# Reading a polar helix and its charged edge: an antibody against a CoA ligase

The target is a long-chain fatty acid--CoA ligase from Halobacteriales, or perhaps one domain of it. Enzymes of this family activate fatty acids by joining them to coenzyme A.

The chosen site poses a mixed chemical problem. One side is a helix lined with amide and acidic side chains, which ask for hydrogen bonds. Next to it lies a small nonpolar patch with a tyrosine, which asks for a snug fit. Beyond that, loops carry positive charge. A binder has to satisfy all three at once.

The binder is an antibody Fv, with one heavy-chain and one light-chain variable domain. Structures and outcomes alike are computed: they express how good an interface is predicted to be, and no experiment stands behind them. Whether any of these designs binds is unknown.

Target sequence: MMNVGGENVYPAEVESLLSAHPSVRDVCVISLPHSIKGAAPVALVIADETSEEEIKQFALNNGPAYAHPRRVLFVPTLPLSGTGKIDRLAAKDIALQHFPDPL

Starting design: VH: EVQLVESGGGLIQPGGSLRLSCAASGLTVSSYAMHWVRQAPGKGLEWVSVLFANGITFYADSVKGRFTISRNNSKNTLYLQMNSLRAEDTAIYYCARLYQLGLDSWGQGTLVTVSS VL: DIQMTQSPSSVSASVGDRVTITCRASQGIDDLLAWYQQKPGKAPQLLIYAADNLESGVPPRFSGSGSGTDFTLTITSLQPEDFASYYCQQFGDIENKTFGGGTKVEIK

Co-folded model of the target and the binder:
């Protein structure tokens, strides 16, 4: 759970929403720092030909605006833990390297 | 080119019903959050309803229980079924598409007049 | 429900003037706010989305700013074609997408 401008946002619910997009093959949602609301959702996405704008718009068309990912990072793979599950801490580190300044 | 064309407005007595249509071209209605917005003569804009791409709907309190938003995907058309109409429902009714956190495409509107 | 308080309700200004219109939300709405222009007898047109992004084709004399509860639309050099009504709309509430009360900009 992350708090986005006073609203609770659950990464799994955003991931479930984005997984319904026909071009999205896999997704991980993490929180990054935001200068005003404390945190904001960011999606790491494995997808066929699509764009950040299309993914953000899909979230806006199918769910609450406050939960939509503020940024989308396209990746060839998602980092896995020793158990084979998505490593959210590693995913956050990848996103911070790409978006080093607060959102 | 995106076009939204509303129709079905008219004069109706209080308690009556009307169904508004919004025919779309240049966009697929089922892919976007679609809205109805109304404007009473000489007044500001009032949000009425939204239909999300996944089928979830919401309504303004002033119309909840009386109005139903829907679509027919094969006709690429959005609808607003208005029941139990009241004088305060008199307005121009616009349909609009949500794109990038704004209603970027609007129809020309259709006038609904509710008068005894 | 999130209420939007828009001010002023009207303003008279001369061509070339700087015009500022404000909207205040009753609760924080992040940047989830749009601005519209409406000329008499016409449908509204989107000017600004997500608080500060200029819609395609909108002249650069229009700008939006703000986040949280306080938002501003600015016209830096008013032109005759800018005589219109202006509205904000919030998208922060999942249920209601309420508009501000509107601002009529009149040219002296």
């Amino acid at each position: 759970m992350m708090n986005v401008g006073g609203e609770n946002v659950y990464p799994a619910e955003v991931e479930s929403l984005l997984s319904a997009h026909p071009s999205v093959r896999d997704v991980c949602v993490i929180s990054l720092p935001h200068s005003i609301k404390g945190a904001a959702p960011v999606a790491l996405v494995i997808a066929d030909e699509t764009s950040e704008e299309e993914i953000k718009q899909f979230a806006l068309n199918n769910g609450p605006a406050y939960a939509h990912p503020r940024r989308v990072l396209f990746v060839p793979t998602l980092p896995l833990s020793g158990t084979g599950k998505i490593d959210r801490l590693a995913a956050k580190d990848i996103a911070l390297q790409h978006f080093p300044d607060p959102l | 080119e995106v076009q939204l064309v509303e129709s079905g407005g008219g004069l109706i007595q209080p308690g009556g019903s009307l169904r508004l249509s919004c025919a779309a071209s240049g966009l697929t209605v089922s892919s976007y959050a679609m809205h109805w917005v109304r404007q009473a003569p000489g007044k500001g804009l009032e949000w009425v309803s939204v239909l999300f791409a996944n089928g979830i709907t919401f309504y303004a309190d002033s119309v909840k229980g009386r109005f139903t938003i829907s679509r027919n995907n094969s006709k690429n058309t959005l609808y607003l079924q208005m029941n139990s109409l009241r004088a305060e429902d008199t307005a121009i009714y616009y349909c609009a598409r949500l794109y990038q956190l704004g209603l970027d495409s609007w129809g020309q509107g259709t006038l609904v007049t509710v008068s005894s | 429900d999130i209420q939007m308080t828009q001010s002023p309700s009207s303003v008279s200004a001369s061509v070339g003037d700087r015009v500022t219109i404000t909207c205040r939300a009753s609760q924080g709405i992040d940047d989830l706010l749009a601005w519209y222009q409406q000329k008499p007898g016409k449908a509204p047109q989107l000017l600004i989305y997500a608080a500060d992004n200029l819609e395609s084709g909108v002249p650069p004399r229009f700008s939006g700013s703000g986040s949280g509860t306080d938002f501003t639309l600015t016209i830096t050099s008013l032109q005759p074609e800018d005589f219109a009504s202006y509205y904000c709309q919030q998208f922060g509430d999942i249920e209601n997408k309420t508009f501000g009360g509107g601002t009529k900009v009149e040219i002296k």

Residues are numbered sequentially along each chain as shown, not by an antibody scheme.

In the starting model, the heavy chain covers the target's helix. Ser31, Ala33 and Ala53 make backbone hydrogen bonds to target Asn61, Asn54 bonds with target Asn62, and the third heavy-chain loop (CDR-H3) reaches target Gln57 and Leu60. The light chain takes the rest: Leu32 packs on target Ala65 and Tyr66, Ile94 on target Pro64, and Asp30 pairs with target Lys37 and Arg70.

Each trial edits the best design so far. An edit is carried forward only if the result is predicted to be better; otherwise the next trial returns to the same design.

## Trial 1: light-chain Phe91Tyr

As a result of light-chain Phe91Tyr, predicted affinity decreases. Residue 91 sits in CDR-L3, where Phe91 only grazes target Ala65. Tyr91 grazes it in the same way, so the contacts don't explain the drop.

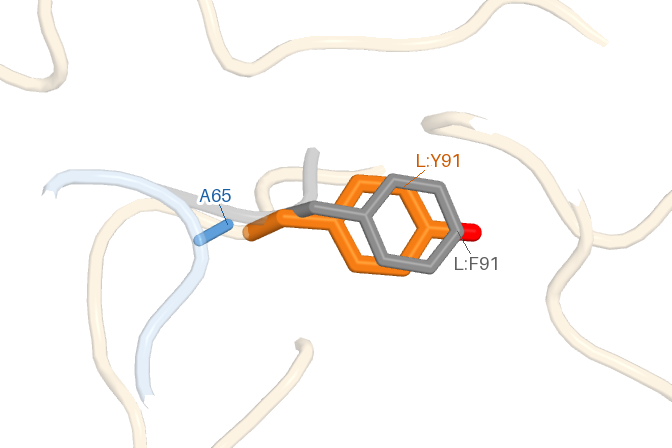
Light-chain Phe91Tyr near target Ala65, with the old side chain in gray, the new one in orange and the target in blue. Throughout, dashed lines are the polar contacts of just the one model drawn; the text counts only contacts that most of the models share.

## Trial 2: heavy-chain Ala33Gly/light-chain Phe91Ser

Heavy-chain Ala33Gly/light-chain Phe91Ser and binding to the target: the predicted direction is steeply downward. Ala33, in CDR-H1, makes a backbone hydrogen bond to target Asn61, while light-chain Phe91 grazes target Ala65. With both edits in place, the model no longer settles on a reliable placement for either residue. Glycine is more flexible than alanine, which may loosen the loop, but the trial can't separate the two edits.

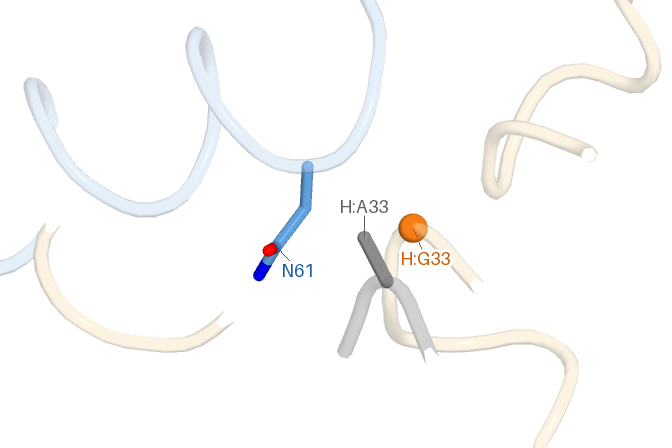
Heavy-chain Ala33Gly near target Asn61.

## Trial 3: light-chain Leu32Ala

Swap in light-chain Leu32Ala and the binder ends up a much weaker one, by prediction. Leu32, in CDR-L1, packs against target Ala65 and Tyr66. Ala32 keeps only a marginal touch on Ala65. The likely reason is size: alanine is nonpolar too, but too short to fill the space.

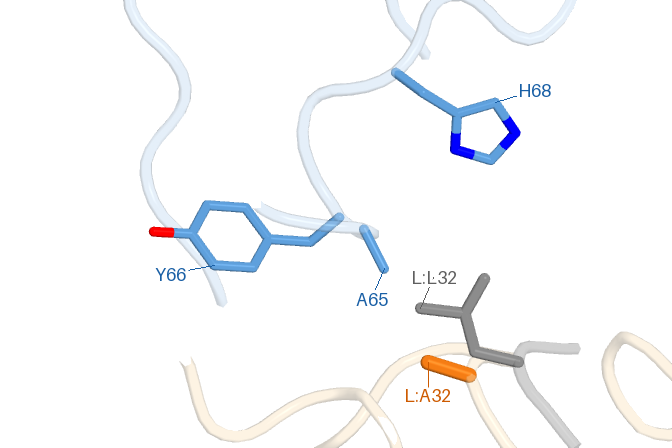
Light-chain Leu32Ala near target Ala65, Tyr66 and His68.

## Trial 4: heavy-chain Ser31Gly/light-chain Phe91Tyr

For this binder, heavy-chain Ser31Gly/light-chain Phe91Tyr is predicted to hinder binding. Ser31 holds target Asn61 through its backbone, and Gly31 keeps that bond. Tyr91 still just grazes target Ala65. What disappears is the neighboring backbone bond from heavy-chain Ala33 to Asn61. Phe91Tyr was also unfavorable alone, so the share owed to Ser31Gly is unclear.

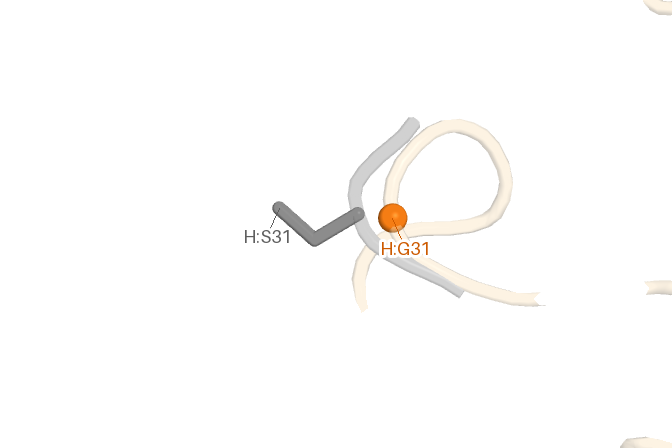
Heavy-chain Ser31Gly, with no target residue close enough to be drawn.

## Trial 5: light-chain Asp30Tyr/Gly92Phe

For light-chain Asp30Tyr/Gly92Phe, predicted binding to the target is higher, and this becomes the best design so far. Asp30 forms salt bridges with target Lys37 and Arg70. Tyr30 gives those up but packs on both, and on target Val4 and His34. In CDR-L3, Gly92 hardly meets target Tyr66, whereas Phe92 packs on it and on target Gly5 and Glu7. Light-chain Asp31 also gains a salt bridge with Arg70. Added aromatic surface probably helps, though the edits can't be credited separately.

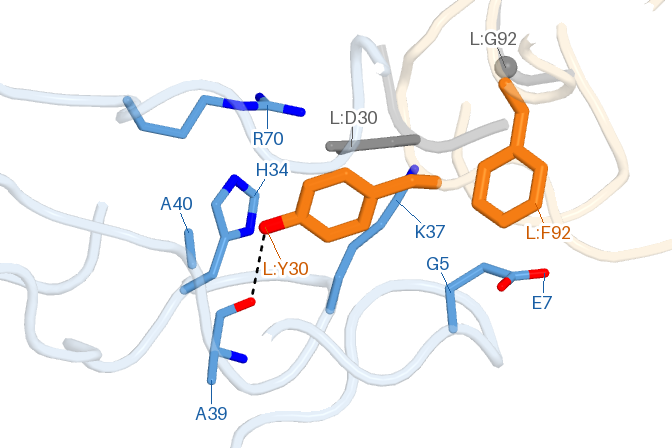
Light-chain Asp30Tyr/Gly92Phe near target Gly5, Glu7, His34, Lys37, Ala39, Ala40 and Arg70.

## Trial 6: heavy-chain Leu101Ile/light-chain Phe92Met

In the presence of heavy-chain Leu101Ile/light-chain Phe92Met, binding to the target appears enhanced in the predictions, and both edits are carried forward. Leu101, in CDR-H3, packs on target Leu60 and His68; Ile101 keeps Leu60 alone. Met92 holds on to target Glu7 and Tyr66 but loses Gly5. Light-chain Tyr30 gains packing on target Ile36, while Asp31 loses its salt bridge with Arg70. This balance doesn't account for the gain, and neither edit can claim it.

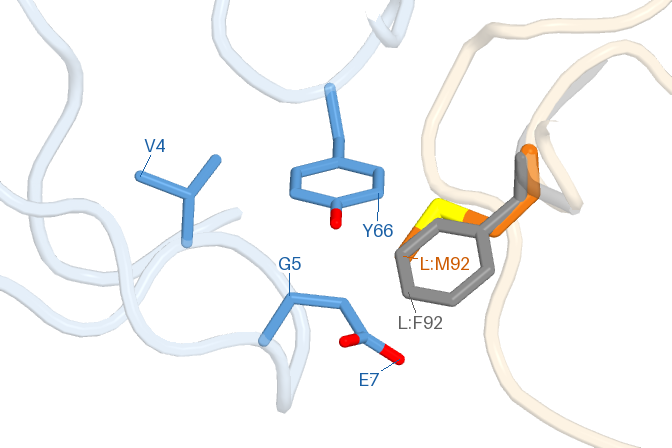
Light-chain Phe92Met near target Val4, Gly5, Glu7 and Tyr66.

## Trial 7: heavy-chain Phe52Tyr/light-chain Phe91Ser

As a result of heavy-chain Phe52Tyr/light-chain Phe91Ser, predicted affinity decreases sharply. Phe52, in CDR-H2, packs on target Asn61, Asn62 and Gly63; Tyr52 loses Gly63. Ser91 still only brushes target Ala65. Light-chain Tyr30 trades its packing on Ile36 for side-chain hydrogen bonds to the backbone of target Val4, Gly6 and Glu7. Those new bonds don't rescue the design, and the contacts leave the size of the fall unexplained.

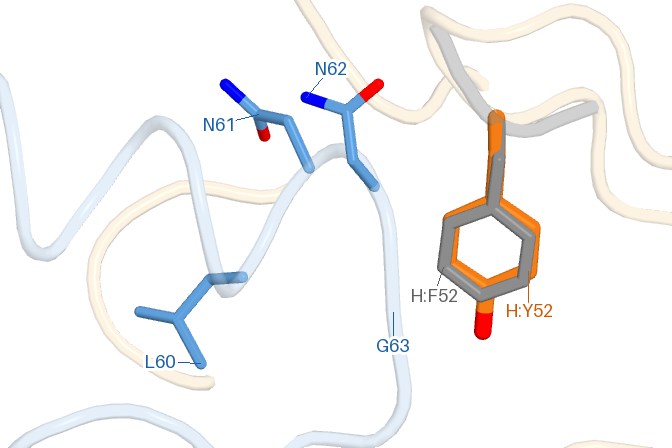
Heavy-chain Phe52Tyr near target Leu60, Asn61, Asn62 and Gly63.

## Trial 8: light-chain Leu32Asn

Light-chain Leu32Asn and binding to the target: the predicted direction is downward, and by a wide margin. Leu32 packs on target Ala65 and Tyr66, but the model can't place Asn32 there with confidence. Asparagine is close to leucine in size, so polarity is the likely problem in this nonpolar spot.

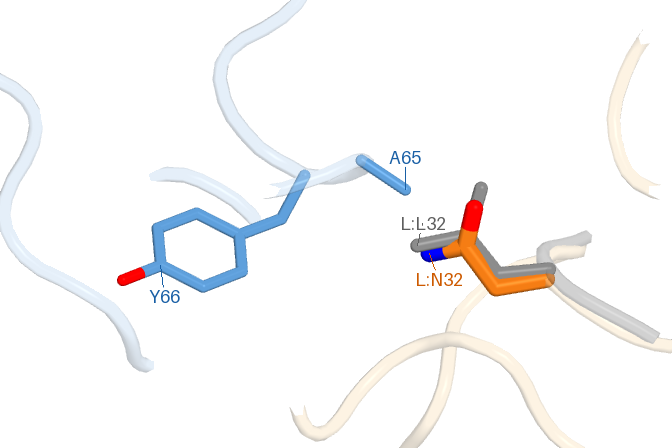
Light-chain Leu32Asn laid onto the earlier design's pose, near target Ala65 and Tyr66.

## Trial 9: light-chain Tyr30Asp/Met92Ser

Swap in light-chain Tyr30Asp/Met92Ser and the binder is expected to bind about as well as the best design so far, which stays in place. Tyr30 packs on target Gly5, Ile36 and Lys37 and hydrogen-bonds to the Lys37 backbone. Asp30 instead forms salt bridges with target Lys37 and Arg70. Met92 packs on target Glu7 and Tyr66, which Ser92 merely grazes. Opposite charges may offset the lost packing.

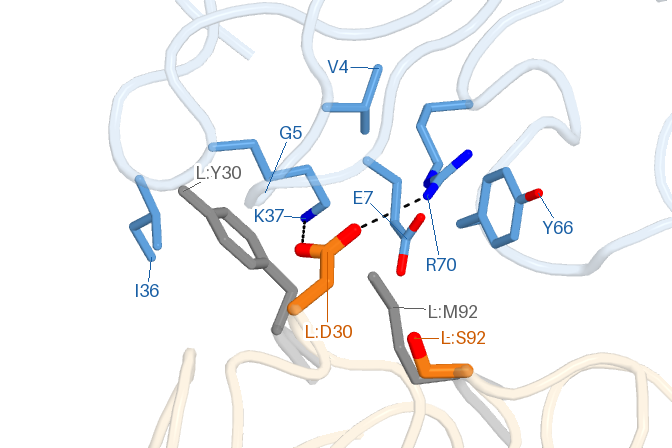
Light-chain Tyr30Asp/Met92Ser near target Val4, Gly5, Glu7, Ile36, Lys37, Tyr66 and Arg70.

## Trial 10: heavy-chain Tyr32Thr/Tyr99Thr

For this binder, heavy-chain Tyr32Thr/Tyr99Thr is predicted to hinder binding severely. Tyr32 packs on target Asn61 from CDR-H1. Tyr99, in CDR-H3, hydrogen-bonds to target Glu53 and packs on Gln57. Neither threonine gets a trustworthy placement. Threonine is much smaller and has no aromatic ring, so lost packing is a reasonable explanation for the pair.

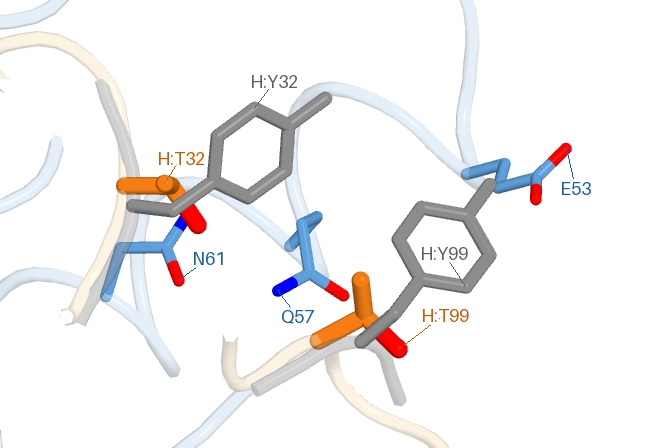
Heavy-chain Tyr32Thr/Tyr99Thr laid onto the earlier design's pose, near target Glu53, Gln57 and Asn61.

## Trial 11: light-chain Gln27Lys/Leu32Trp

For light-chain Gln27Lys/Leu32Trp, predicted binding to the target is far lower. Residue 27 has no lasting contact with the target as either glutamine or lysine. Trp32 still packs on target Ala65 and Tyr66, as Leu32 does, while light-chain Tyr30 loses Ile36. Tryptophan's bulk may strain the fit, although the paired edit leaves that open.

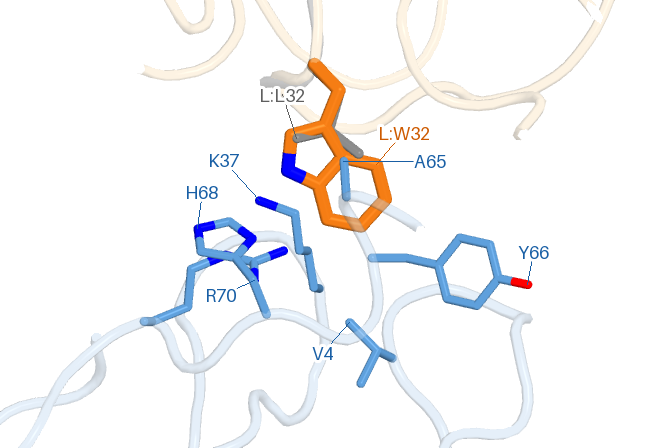
Light-chain Leu32Trp near target Val4, Lys37, Ala65, Tyr66, His68 and Arg70.

## Trial 12: heavy-chain Tyr99Leu/light-chain Phe91Ser

In the presence of heavy-chain Tyr99Leu/light-chain Phe91Ser, predicted binding to the target appears diminished. Leu99 keeps the packing on target Gln57 but loses the hydrogen bond to Glu53, which a nonpolar side chain can't replace. Ser91 grazes target Ala65 as Phe91 does. Farther off, heavy-chain Leu98 loses target Leu60, and light-chain Tyr30 and Ser67 both lose Ile36. The blame can't be divided.

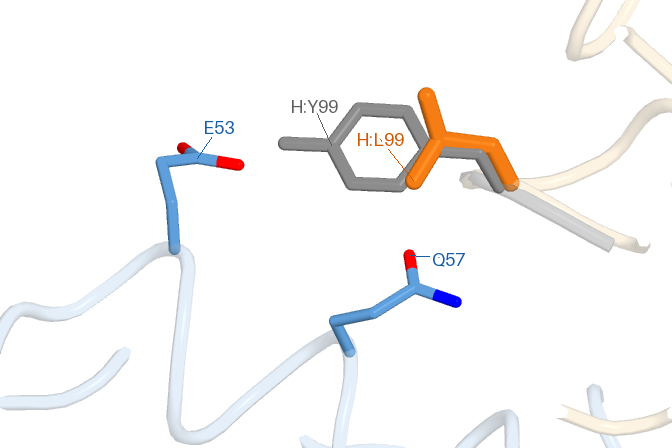
Heavy-chain Tyr99Leu near target Glu53 and Gln57.

## Trial 13: heavy-chain Ala33Pro/Tyr99Val

As a result of heavy-chain Ala33Pro/Tyr99Val, predicted affinity decreases. Pro33 packs on target Asn61 but gives up Ala33's backbone hydrogen bond to it. Val99 loses the bond to target Glu53 and just skims Gln57. Nearby, heavy-chain Tyr32 and Phe52 stop packing on Asn61, and Leu98 leaves Leu60. Valine is small and nonpolar, a poor stand-in for tyrosine here, but both edits may contribute.

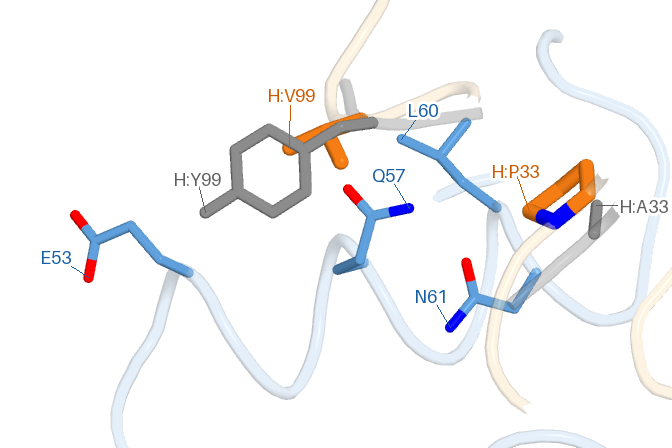
Heavy-chain Ala33Pro/Tyr99Val near target Glu53, Gln57, Leu60 and Asn61.

## Trial 14: heavy-chain Leu98Ile/light-chain Tyr30Arg

Heavy-chain Leu98Ile/light-chain Tyr30Arg and binding to the target: the predicted direction is steeply downward. Leu98 makes a backbone hydrogen bond to target Gln57 and packs on Leu60, while Tyr30 works around Lys37. After the edits, the model docks the antibody differently: Ile98 packs on target Gln97, and Arg30 pairs with Asp93. Arginine would bring positive charge toward Lys37 and Arg70, so repulsion may disfavor the original pose.

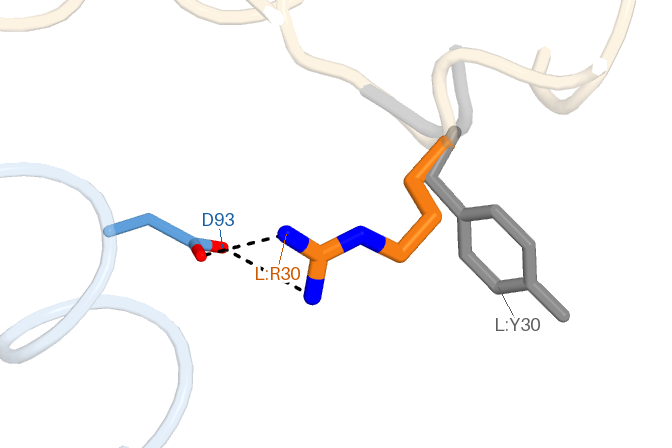
Light-chain Tyr30Arg near target Asp93, with the old binder laid onto the new pose.

## Trial 15: light-chain Tyr30Asn

Swap in light-chain Tyr30Asn and the binder ends up a stronger one, by prediction; it is now the best design so far. Tyr30's packing on target Gly5, Ile36 and Lys37 goes, as does its bond to the Lys37 backbone. Asn30 hydrogen-bonds to target Arg70 instead. Heavy-chain Tyr99 also begins packing on Glu53, while light-chain Ser67 loses Ile36. As the only edit, Tyr30Asn earns the credit, perhaps because a compact polar side chain suits Arg70.

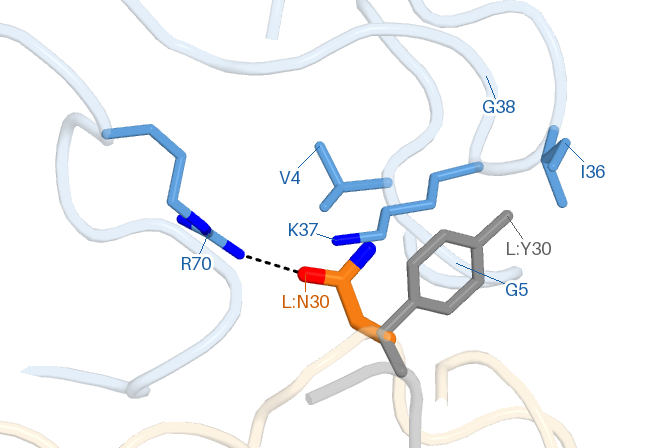
Light-chain Tyr30Asn near target Val4, Gly5, Ile36, Lys37, Gly38 and Arg70.

## Trial 16: heavy-chain Tyr99Asn

For this binder, heavy-chain Tyr99Asn is predicted to hinder binding. Tyr99 hydrogen-bonds to target Glu53 and packs on both Glu53 and Gln57. Asn99 only skims Gln57. Asparagine is polar but lacks tyrosine's reach and ring, which probably explains the loss.

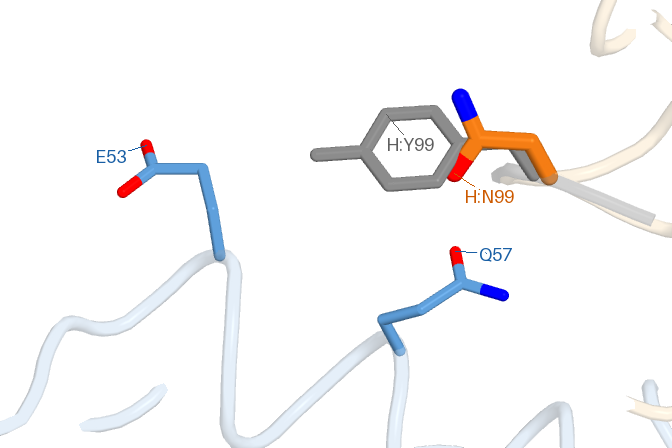
Heavy-chain Tyr99Asn near target Glu53 and Gln57.

## Trial 17: light-chain Leu32Phe/Met92Phe

For light-chain Leu32Phe/Met92Phe, predicted binding to the target is far lower. Phe32 keeps target Ala65 and Tyr66 and adds His68. Phe92 keeps Glu7 and Tyr66 but loses Gly5, and light-chain Asp31 gains a salt bridge with Arg70. More contact does not mean a better prediction here; two bulkier aromatic rings may crowd the patch.

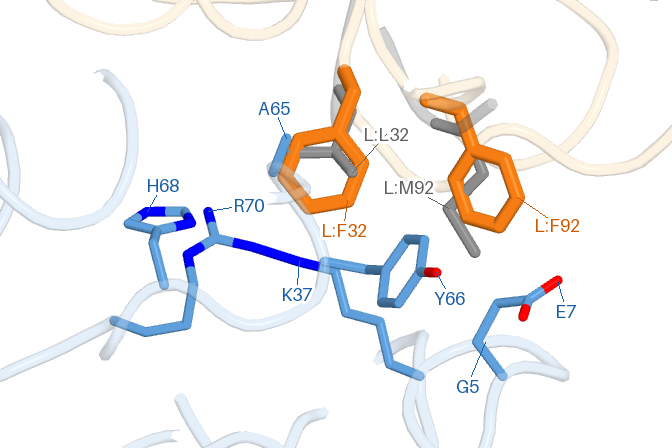
Light-chain Leu32Phe/Met92Phe near target Gly5, Glu7, Lys37, Ala65, Tyr66, His68 and Arg70.

## The best design overall

The best design is the one from trial 15. It differs from the start by heavy-chain Leu101Ile and light-chain Asp30Asn/Gly92Met. It is predicted to be far better than the start, and the model is confident in its interface, though that is still not evidence of binding.

Final design: VH: EVQLVESGGGLIQPGGSLRLSCAASGLTVSSYAMHWVRQAPGKGLEWVSVLFANGITFYADSVKGRFTISRNNSKNTLYLQMNSLRAEDTAIYYCARLYQIGLDSWGQGTLVTVSS VL: DIQMTQSPSSVSASVGDRVTITCRASQGINDLLAWYQQKPGKAPQLLIYAADNLESGVPPRFSGSGSGTDFTLTITSLQPEDFASYYCQQFMDIENKTFGGGTKVEIK

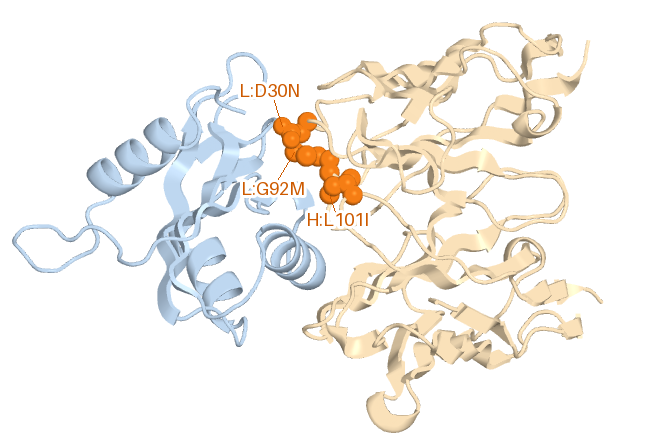
The whole final complex, with the target in pale blue, the binder in pale orange and the side chains that differ from the start as orange spheres.

## What this target wants from a binder

The predictions favor a leucine at light-chain 32, against target Ala65 and Tyr66. Alanine and asparagine each fail alone, pointing to a need for both size and a nonpolar surface. Tryptophan and phenylalanine also fare badly, but only alongside other edits.

They favor tyrosine at heavy-chain 99, where it can both bond to target Glu53 and pack on Gln57. Asparagine is worse alone, and threonine, leucine and valine are worse in combinations.

Near target Lys37 and Arg70, light-chain 30 does best as a small, neutral, polar asparagine. Aspartate and tyrosine are workable; arginine is best avoided, though it was tried only with a second edit. At light-chain 92, methionine belongs to the best design, but its own contribution was never isolated.

Target Asn61 and Asn62 are held largely through the backbone of the heavy chain's first two loops, together with the Asn54 side chain. The predictions favor leaving Ser31, Ala33 and Phe52 alone, since every combination that changed them scored poorly. Light-chain Phe91 also looks worth keeping: tyrosine is worse alone, and serine appears only in losing combinations, for reasons the contacts don't show.